Q: The site on this chitin-binding type-2 domain-containing protein from Aliivibrio wodanis is mostly strands, with aromatic and aliphatic side chains lying among amides. How does a binder cover the greasy parts while satisfying the polar groups it takes out of water?

The target is: MFTCKNLLVGLGLLSISTITSANAGFCAGKVDGYYANPASPTTFYQCVNELTYLNQCPAGQVFDSNSNTCTWA

The starting design, an 86-residue minibinder, is: SLKEKIDYIQFLMVQTYNQKNGNRPDQELFKINAKLINEVRKAIKSGDSLEKAFEKTDKLIDKMDLSEEKKTFFKEILEETYEQVQ

The two are predicted to dock like this:
Amino acid sequence: MFTCKNLLVGLGLLSISTITSANAGFCAGKVDGYYANPASPTTFYQCVNELTYLNQCPAGQVFDSNSNTCTWA
Amino acid sequence: SLKEKIDYIQFLMVQTYNQKNGNRPDQELFKINAKLINEVRKAIKSGDSLEKAFEKTDKLIDKMDLSEEKKTFFKEILEETYEQVQ
């Protein structure tokens, strides 16, 4: 049967991304914790149960994978 | 579905944690939040109501070797999440 969420994205509606639609992403196979986003230094990933949560550092900061914290750019 | 509901509760506990922690990464503190998420998920999967699942997890916090400040912090995460999902 048609999966409504996928077709709605295909119709130009930005789907309300559920955490489930992000499950095939970055955190697959990763232990719970924080990870750098190599594509965007002002963001970082949180992984819980292989589900992916993208978060922003505070304004003016970038994620530092050595300290696992946001630092001033 | 039950999976979607459980995953949504997990999202809210992560989001609430981030709001209260000021989006400051702290791996050890986050791992405790993940443990509490897993207890809520387990209780719901076993057939507990939302109320029972959150109550059991709140009582688990009392038994953990954490400062009173950390116990309060995590209990507030549970309370705020529960308010959003009932």

A: That depends on the shape and chemistry at each position. Each round makes replacements in the current lead, the best design so far, and is judged against it. None of these binders has been made or assayed, so all structures and binding outcomes are computed predictions.

Q: Take D7F with R41K. The binder's D7, in helix 1, rests on target L51, and its R41, in helix 2, grazes target N49. Does the pair impair binding?

A: Yes, predicted binding is impaired. F7 still lies against L51 and K41 still grazes N49, so the contacts do not explain the loss. The starting design remains the current lead.

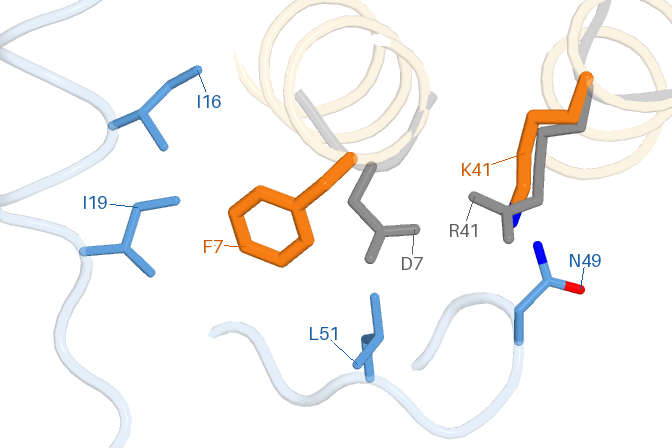
D7F and R41K, with old side chains in gray, new ones in orange, and target residues including N49 and L51 in blue. Only one of the repeated predictions is pictured each time, with dashes for its possible hydrogen bonds; the description keeps to bonds found in a majority of the models.

Q: D7H comes with N18L, both in helix 1. D7 touches target L51, while N18 hydrogen-bonds to target Q46 and N55. Is binding poorer, as my colleague thinks?

A: Yes, it is predicted to be far poorer, with no reliable bound arrangement. Leucine cannot make the amide's hydrogen bonds, a plausible cause, though D7H may contribute.

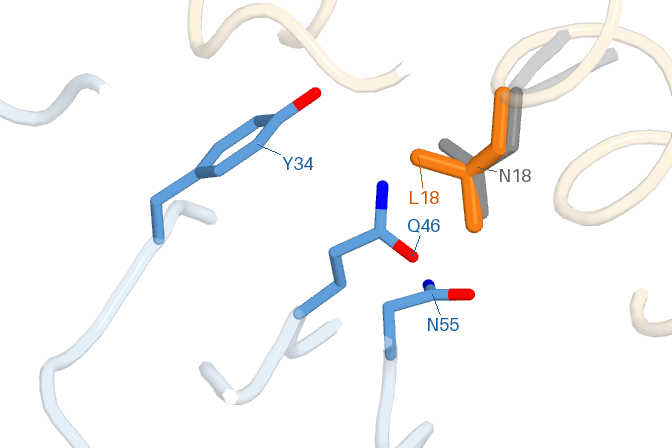
N18L beside target Y34, Q46 and N55.

Q: In helix 1, Q10 lies against target V48 and Y53 and hydrogen-bonds to N49, Y53 and the V48 backbone. Would Q10L bind less well?

A: Yes, far less well in the prediction, and its placement becomes uncertain. Leucine has similar bulk but no polar tip, which suggests that the glutamine's hydrogen bonds help locate the helix.

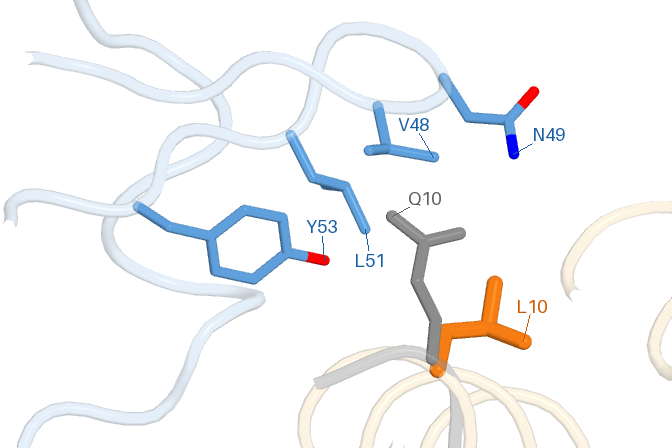
Q10L among target V48, N49, L51 and Y53.

Q: The binder's loop residue N23 hydrogen-bonds to the backbone of target Q56. Does N23R impair binding?

A: No, predicted binding is left intact. R23 bonds to target N55 instead, so one polar contact seems to stand in for another. The replacement is not kept.

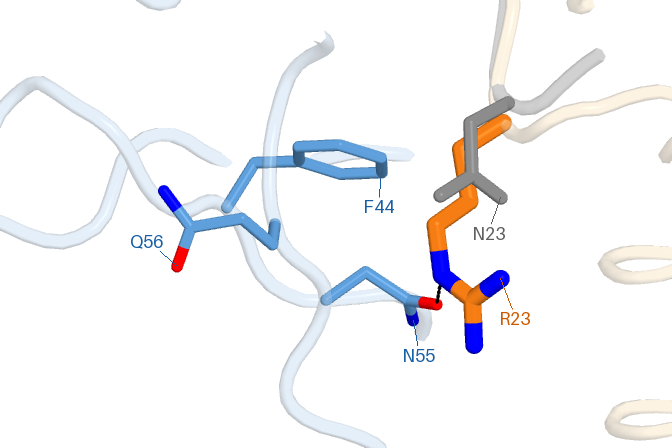
N23R near target F44, N55 and Q56.

Q: D26, also in the binder's loop, only brushes target Y34. My colleague expects D26E to bind more poorly. Is that so?

A: No, modelled binding is comparable. E26 keeps the charge and the faint contact, so the extra length apparently adds nothing. D26 stays.

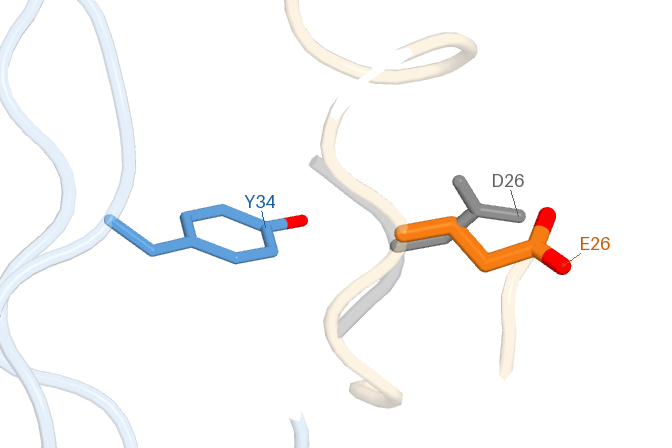
D26E next to target Y34.

Q: K31 in helix 2 just reaches target D32. Would K31R bind less well?

A: No, it is expected to bind about as well. Arginine also scarcely meets D32, and exchanging positive side chains at the rim probably matters little. The current lead is unchanged.

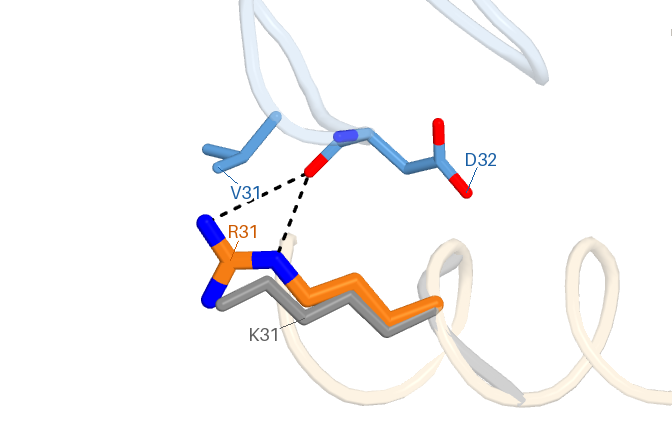
K31R with target V31 and D32.

Q: The binder's loop residue P25 sits against target Y34, N68 and T69, and N38 in helix 2 hydrogen-bonds to target N49. Does P25L with N38P impair binding?

A: Yes, severely in the prediction, which gives no dependable complex. Proline at 38 removes an amide and may distort the helix, while leucine at 25 may loosen the loop. Either could be responsible.

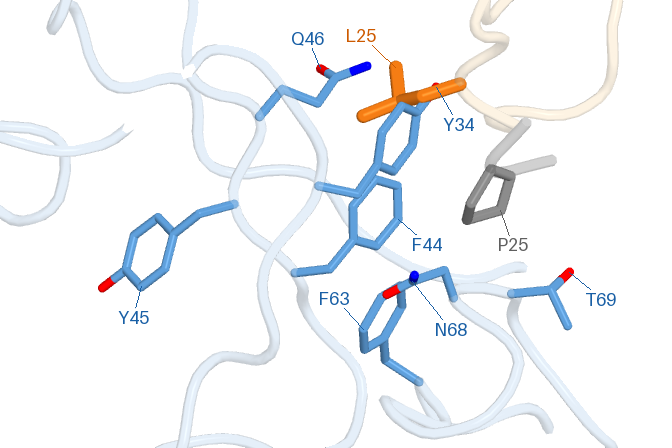
P25L amid target residues including Y34, N68 and T69.

Q: D7F is now paired with N18Q, changing the residues that meet target L51 and target Q46 and N55, respectively. Is my colleague justified in expecting poorer binding?

A: Yes, computed binding is much poorer, with no clear placement. Glutamine keeps the amide but holds it farther out, so reach may matter at 18, though D7F prevents a clean attribution.

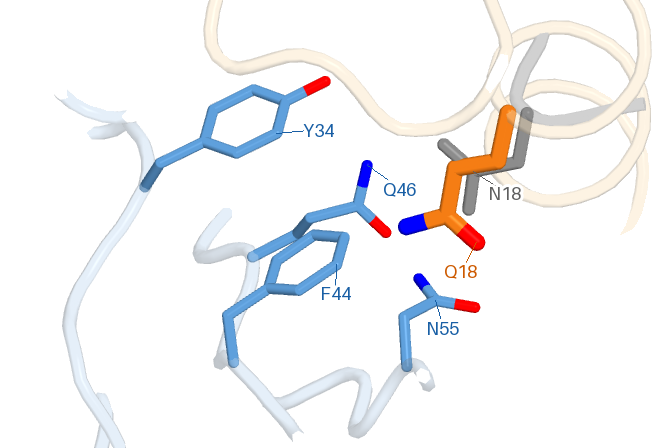
N18Q beside target Y34, F44, Q46 and N55.

Q: A34 in helix 2 contacts target D32 and V48. Would A34V bind less well?

A: No, it is predicted to bind better, and it becomes the current lead. V34 rests on V48, and its branched side chain probably covers that greasy spot more fully. Elsewhere, binder I37 eases off V48, binder Q27 trades packing for a hydrogen bond with target N68, and binder P25 now reaches target F44, F63 and C70.

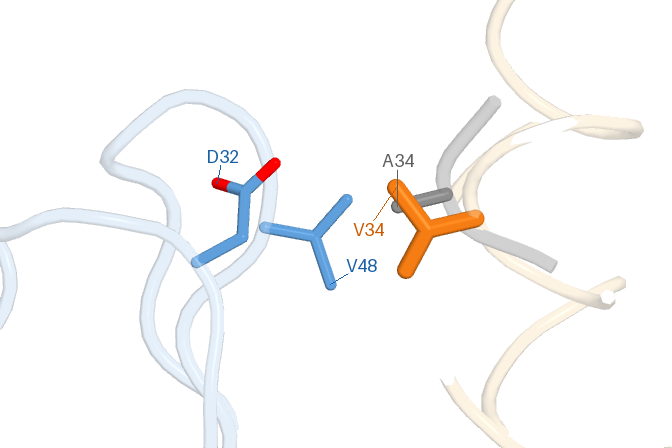
A34V with target D32 and V48.

Q: In this lead, P25 nestles among target Y34, F44, F63, T69 and C70, while F30 in helix 2 covers target Y34, Q46 and V48. Does P25D with F30H impair binding?

A: Yes, predicted binding falls sharply. The binder shifts: D25 only skims target S67 and N68, H30 retains just Y34, and binder N23 loses its bond to target Q56. Both replacements bring polarity to a largely hydrophobic surface, the likely cost.

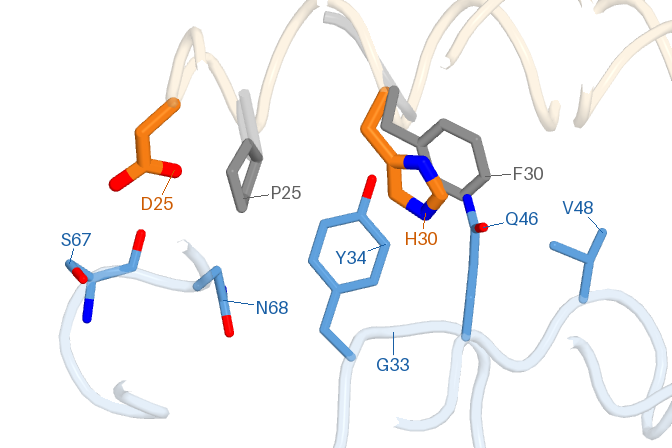
P25D and F30H near target Y34, Q46, V48, S67 and N68.

Q: The backbone of binder D26 now hydrogen-bonds to target Y34, and I37 in helix 2 lightly touches target V48 and N49. Does D26N with I37M bind more poorly, as my colleague suspects?

A: Yes, far more poorly by prediction, and no trustworthy arrangement emerges. Asparagine could make the same backbone bond and I37 touches little, so the contacts offer no clear explanation.

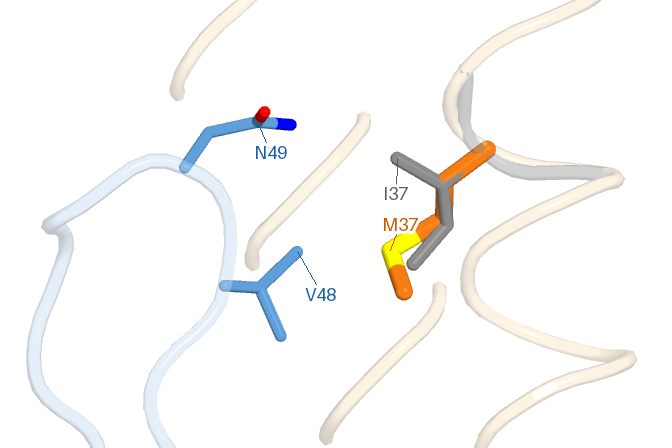
I37M beside target V48 and N49.

Q: In helix 2, Q27 hydrogen-bonds to target N68, and N38 to target N49. Would Q27L with N38D bind less well?

A: Yes, it is expected to bind much less well, and its position is unresolved. Leucine forfeits a hydrogen bond, while aspartate adds charge and lacks the amide's donor. Either change may spoil a pairing between amides.

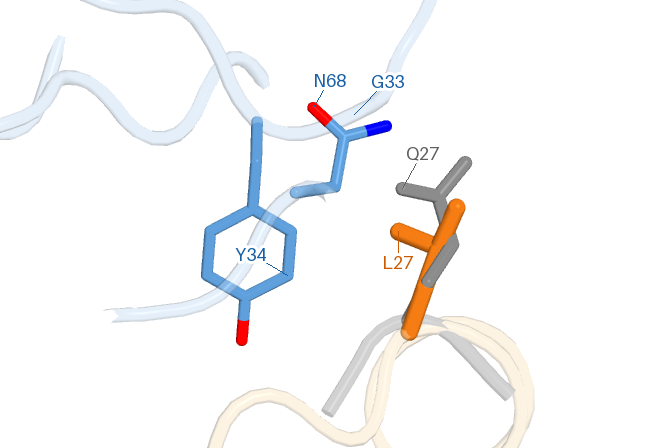
Q27L near target G33, Y34 and N68.

Q: Q27A comes with F30V, replacing the partner of target N68 and the ring over target Y34, Q46 and V48. Does that impair binding?

A: Yes, modelled binding is impaired. The binder moves, A27 merely brushes Y34, V30 keeps only Y34, and binder N18 loses its bond to Q46. The smaller side chains probably cannot span this patch.

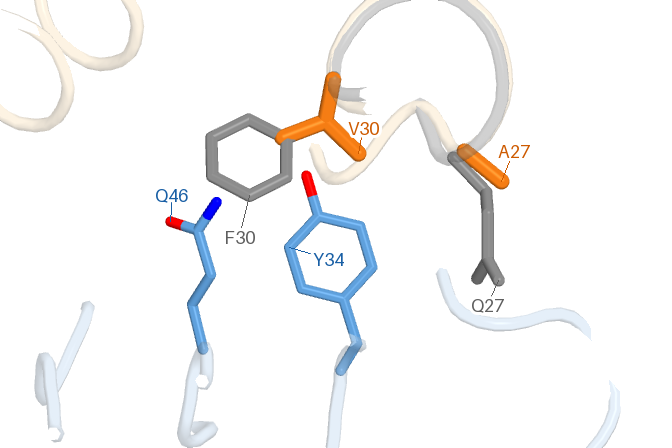
F30V and Q27A with target Y34 and Q46.

Q: Q27I alone changes that same partner of target N68. My colleague thinks it binds more poorly. Is that true?

A: Yes, the predicted loss is large. I27 settles on target D32, G33 and Y34, and the binder shifts. Its V14 and N18 gain contacts with target N55, and its F30 with target Y53, but its D7 leaves L51 and its Q10 loses both packing and the backbone bond at V48. Q27 thus seems to help keep the binder in register.

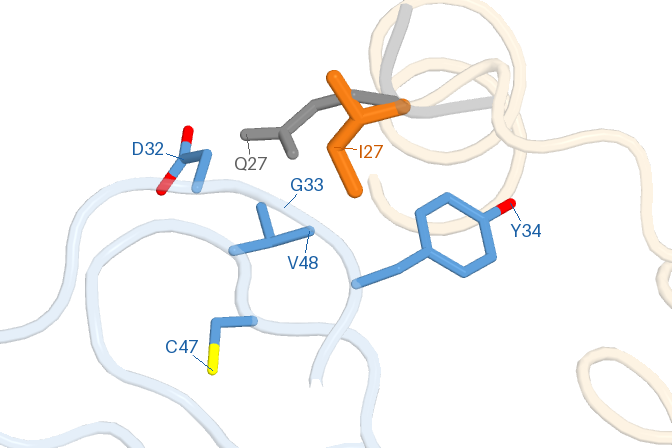
Q27I beside target D32, G33, Y34, C47 and V48.

Q: Binder Q10 bonds to target V48, N49 and Y53, and its neighbour F11 leans on Y53. Would Q10Y with F11L bind less well?

A: Yes, far less well as computed, with no convincing placement. Tyrosine is unlikely to reproduce the amide's bonds, in keeping with Q10L, and losing the ring at 11 may add to the damage.

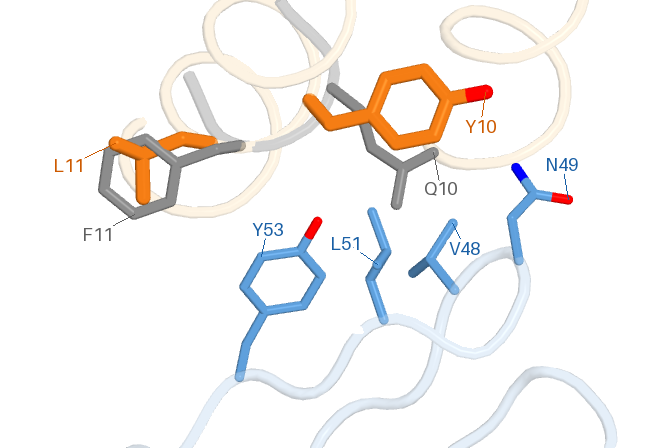
Q10Y and F11L among target V48, N49, L51 and Y53.

Q: What about I37M by itself, where the binder's isoleucine only grazes target V48 and N49? Does it impair binding?

A: Yes, predicted binding is greatly impaired and the complex is ill-defined, so I37M could account for the earlier loss with D26N. Such faint contacts do not explain it. Perhaps isoleucine's compact shape supports neighbouring binder residues.

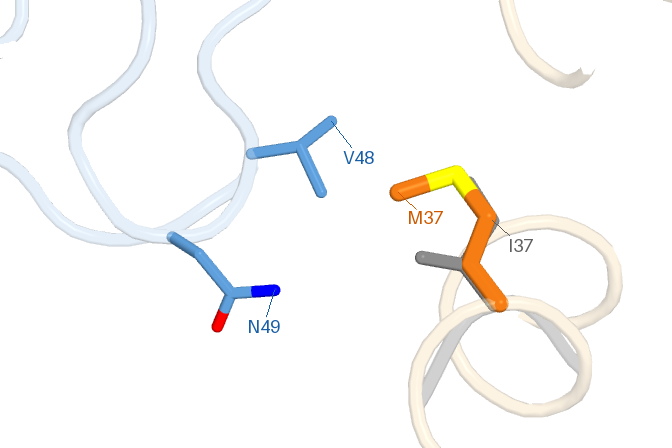
I37M with target V48 and N49.

Q: Q10I and V34F change the two binder residues resting on target V48, of which Q10 also bonds to its backbone and to N49 and Y53. Is binding poorer, as my colleague supposes?

A: Yes, much poorer in the model, without a reliable pose. Q10's amide is lost again, and phenylalanine may be too large where valine fits, but the effects cannot be separated.

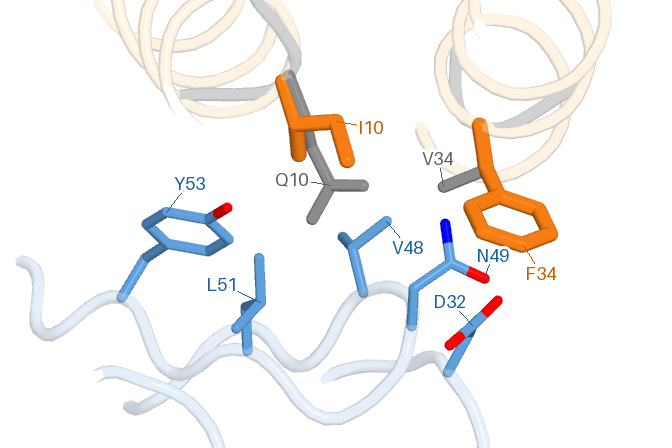
Q10I and V34F near target D32, V48, N49, L51 and Y53.

Q: Binder F11 lies on target Y53, and binder Q27 bonds to target N68. Would F11W with Q27N bind less well?

A: Yes, it is predicted to bind less well. W11 still meets Y53, and N27 both bonds to and rests against N68. With the partners preserved, the contacts leave the decline unexplained.

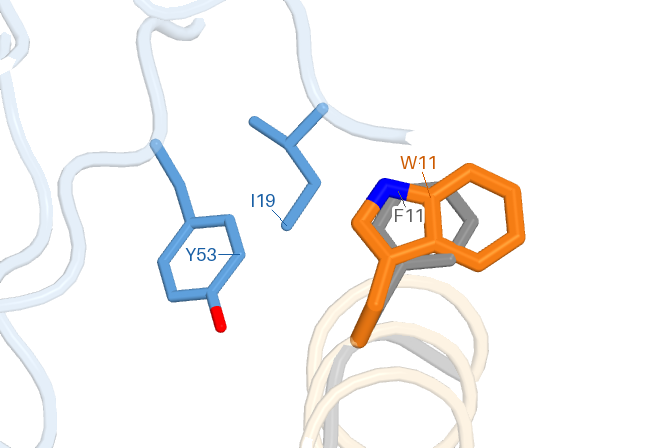
F11W beside target I19 and Y53.

Q: In helix 1, Y8 has no steady contact with the target, and Y17 just touches target Y34. Does Y8H with Y17M impair binding?

A: No, it improves predicted binding, and both replacements are kept. H8 still has no steady partner and M17 only brushes Y34. Binder F30 gains contact with target D32, while binder N23 loses its bond to target Q56. The benefit may be an indirect adjustment of fit, and neither replacement can be credited alone.

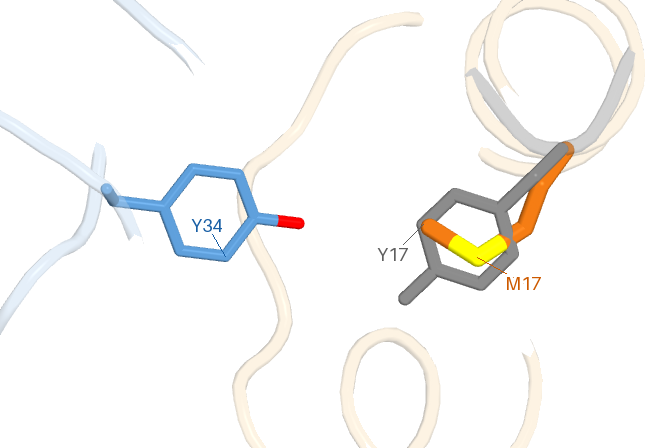
Y17M next to target Y34.

Q: Which design is best overall?

A: The one carrying Y8H, Y17M and A34V. It is predicted to bind far better than the start, with a confidently modelled interface.

Its sequence is: SLKEKIDHIQFLMVQTMNQKNGNRPDQELFKINVKLINEVRKAIKSGDSLEKAFEKTDKLIDKMDLSEEKKTFFKEILEETYEQVQ

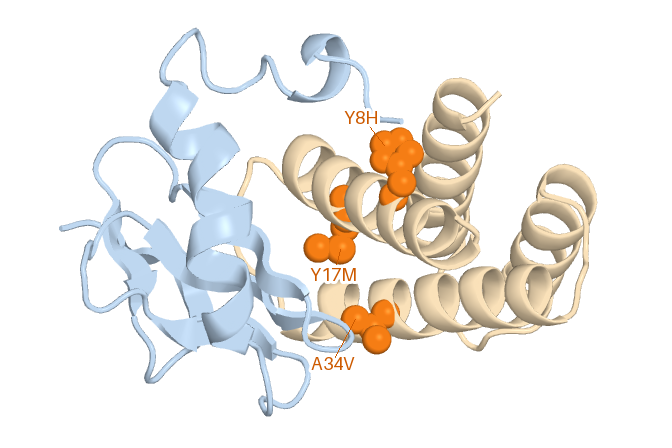
The final complex, with the target pale blue, the binder pale orange, and the side chains changed by Y8H, Y17M and A34V as orange spheres.

Q: What does this target want from a binder?

A: The predictions favor close hydrophobic cover, positioned by amides. On the binder, that means valine at 34 over target V48, F11 and V14 against target Y53, phenylalanine at 30 across target Y34 and V48, and proline at 25 among target Y34, F44 and F63. Single replacements argue for glutamine at 10, bonding to target V48, N49 and Y53, for glutamine at 27, and for isoleucine at 37 despite its slight contact. The case for asparagines at 18 and 38, facing target Q46 and N49, rests on paired replacements, as does that for F11, P25 and F30.

The binder's rim tolerates the polar exchanges at 23, 26 and 31 that were made singly, without predicted gain. The predictions disfavor trading the bonding amides for greasy side chains and, less certainly, putting charge at 25, a smaller or more polar residue at 30, or a large ring at 34.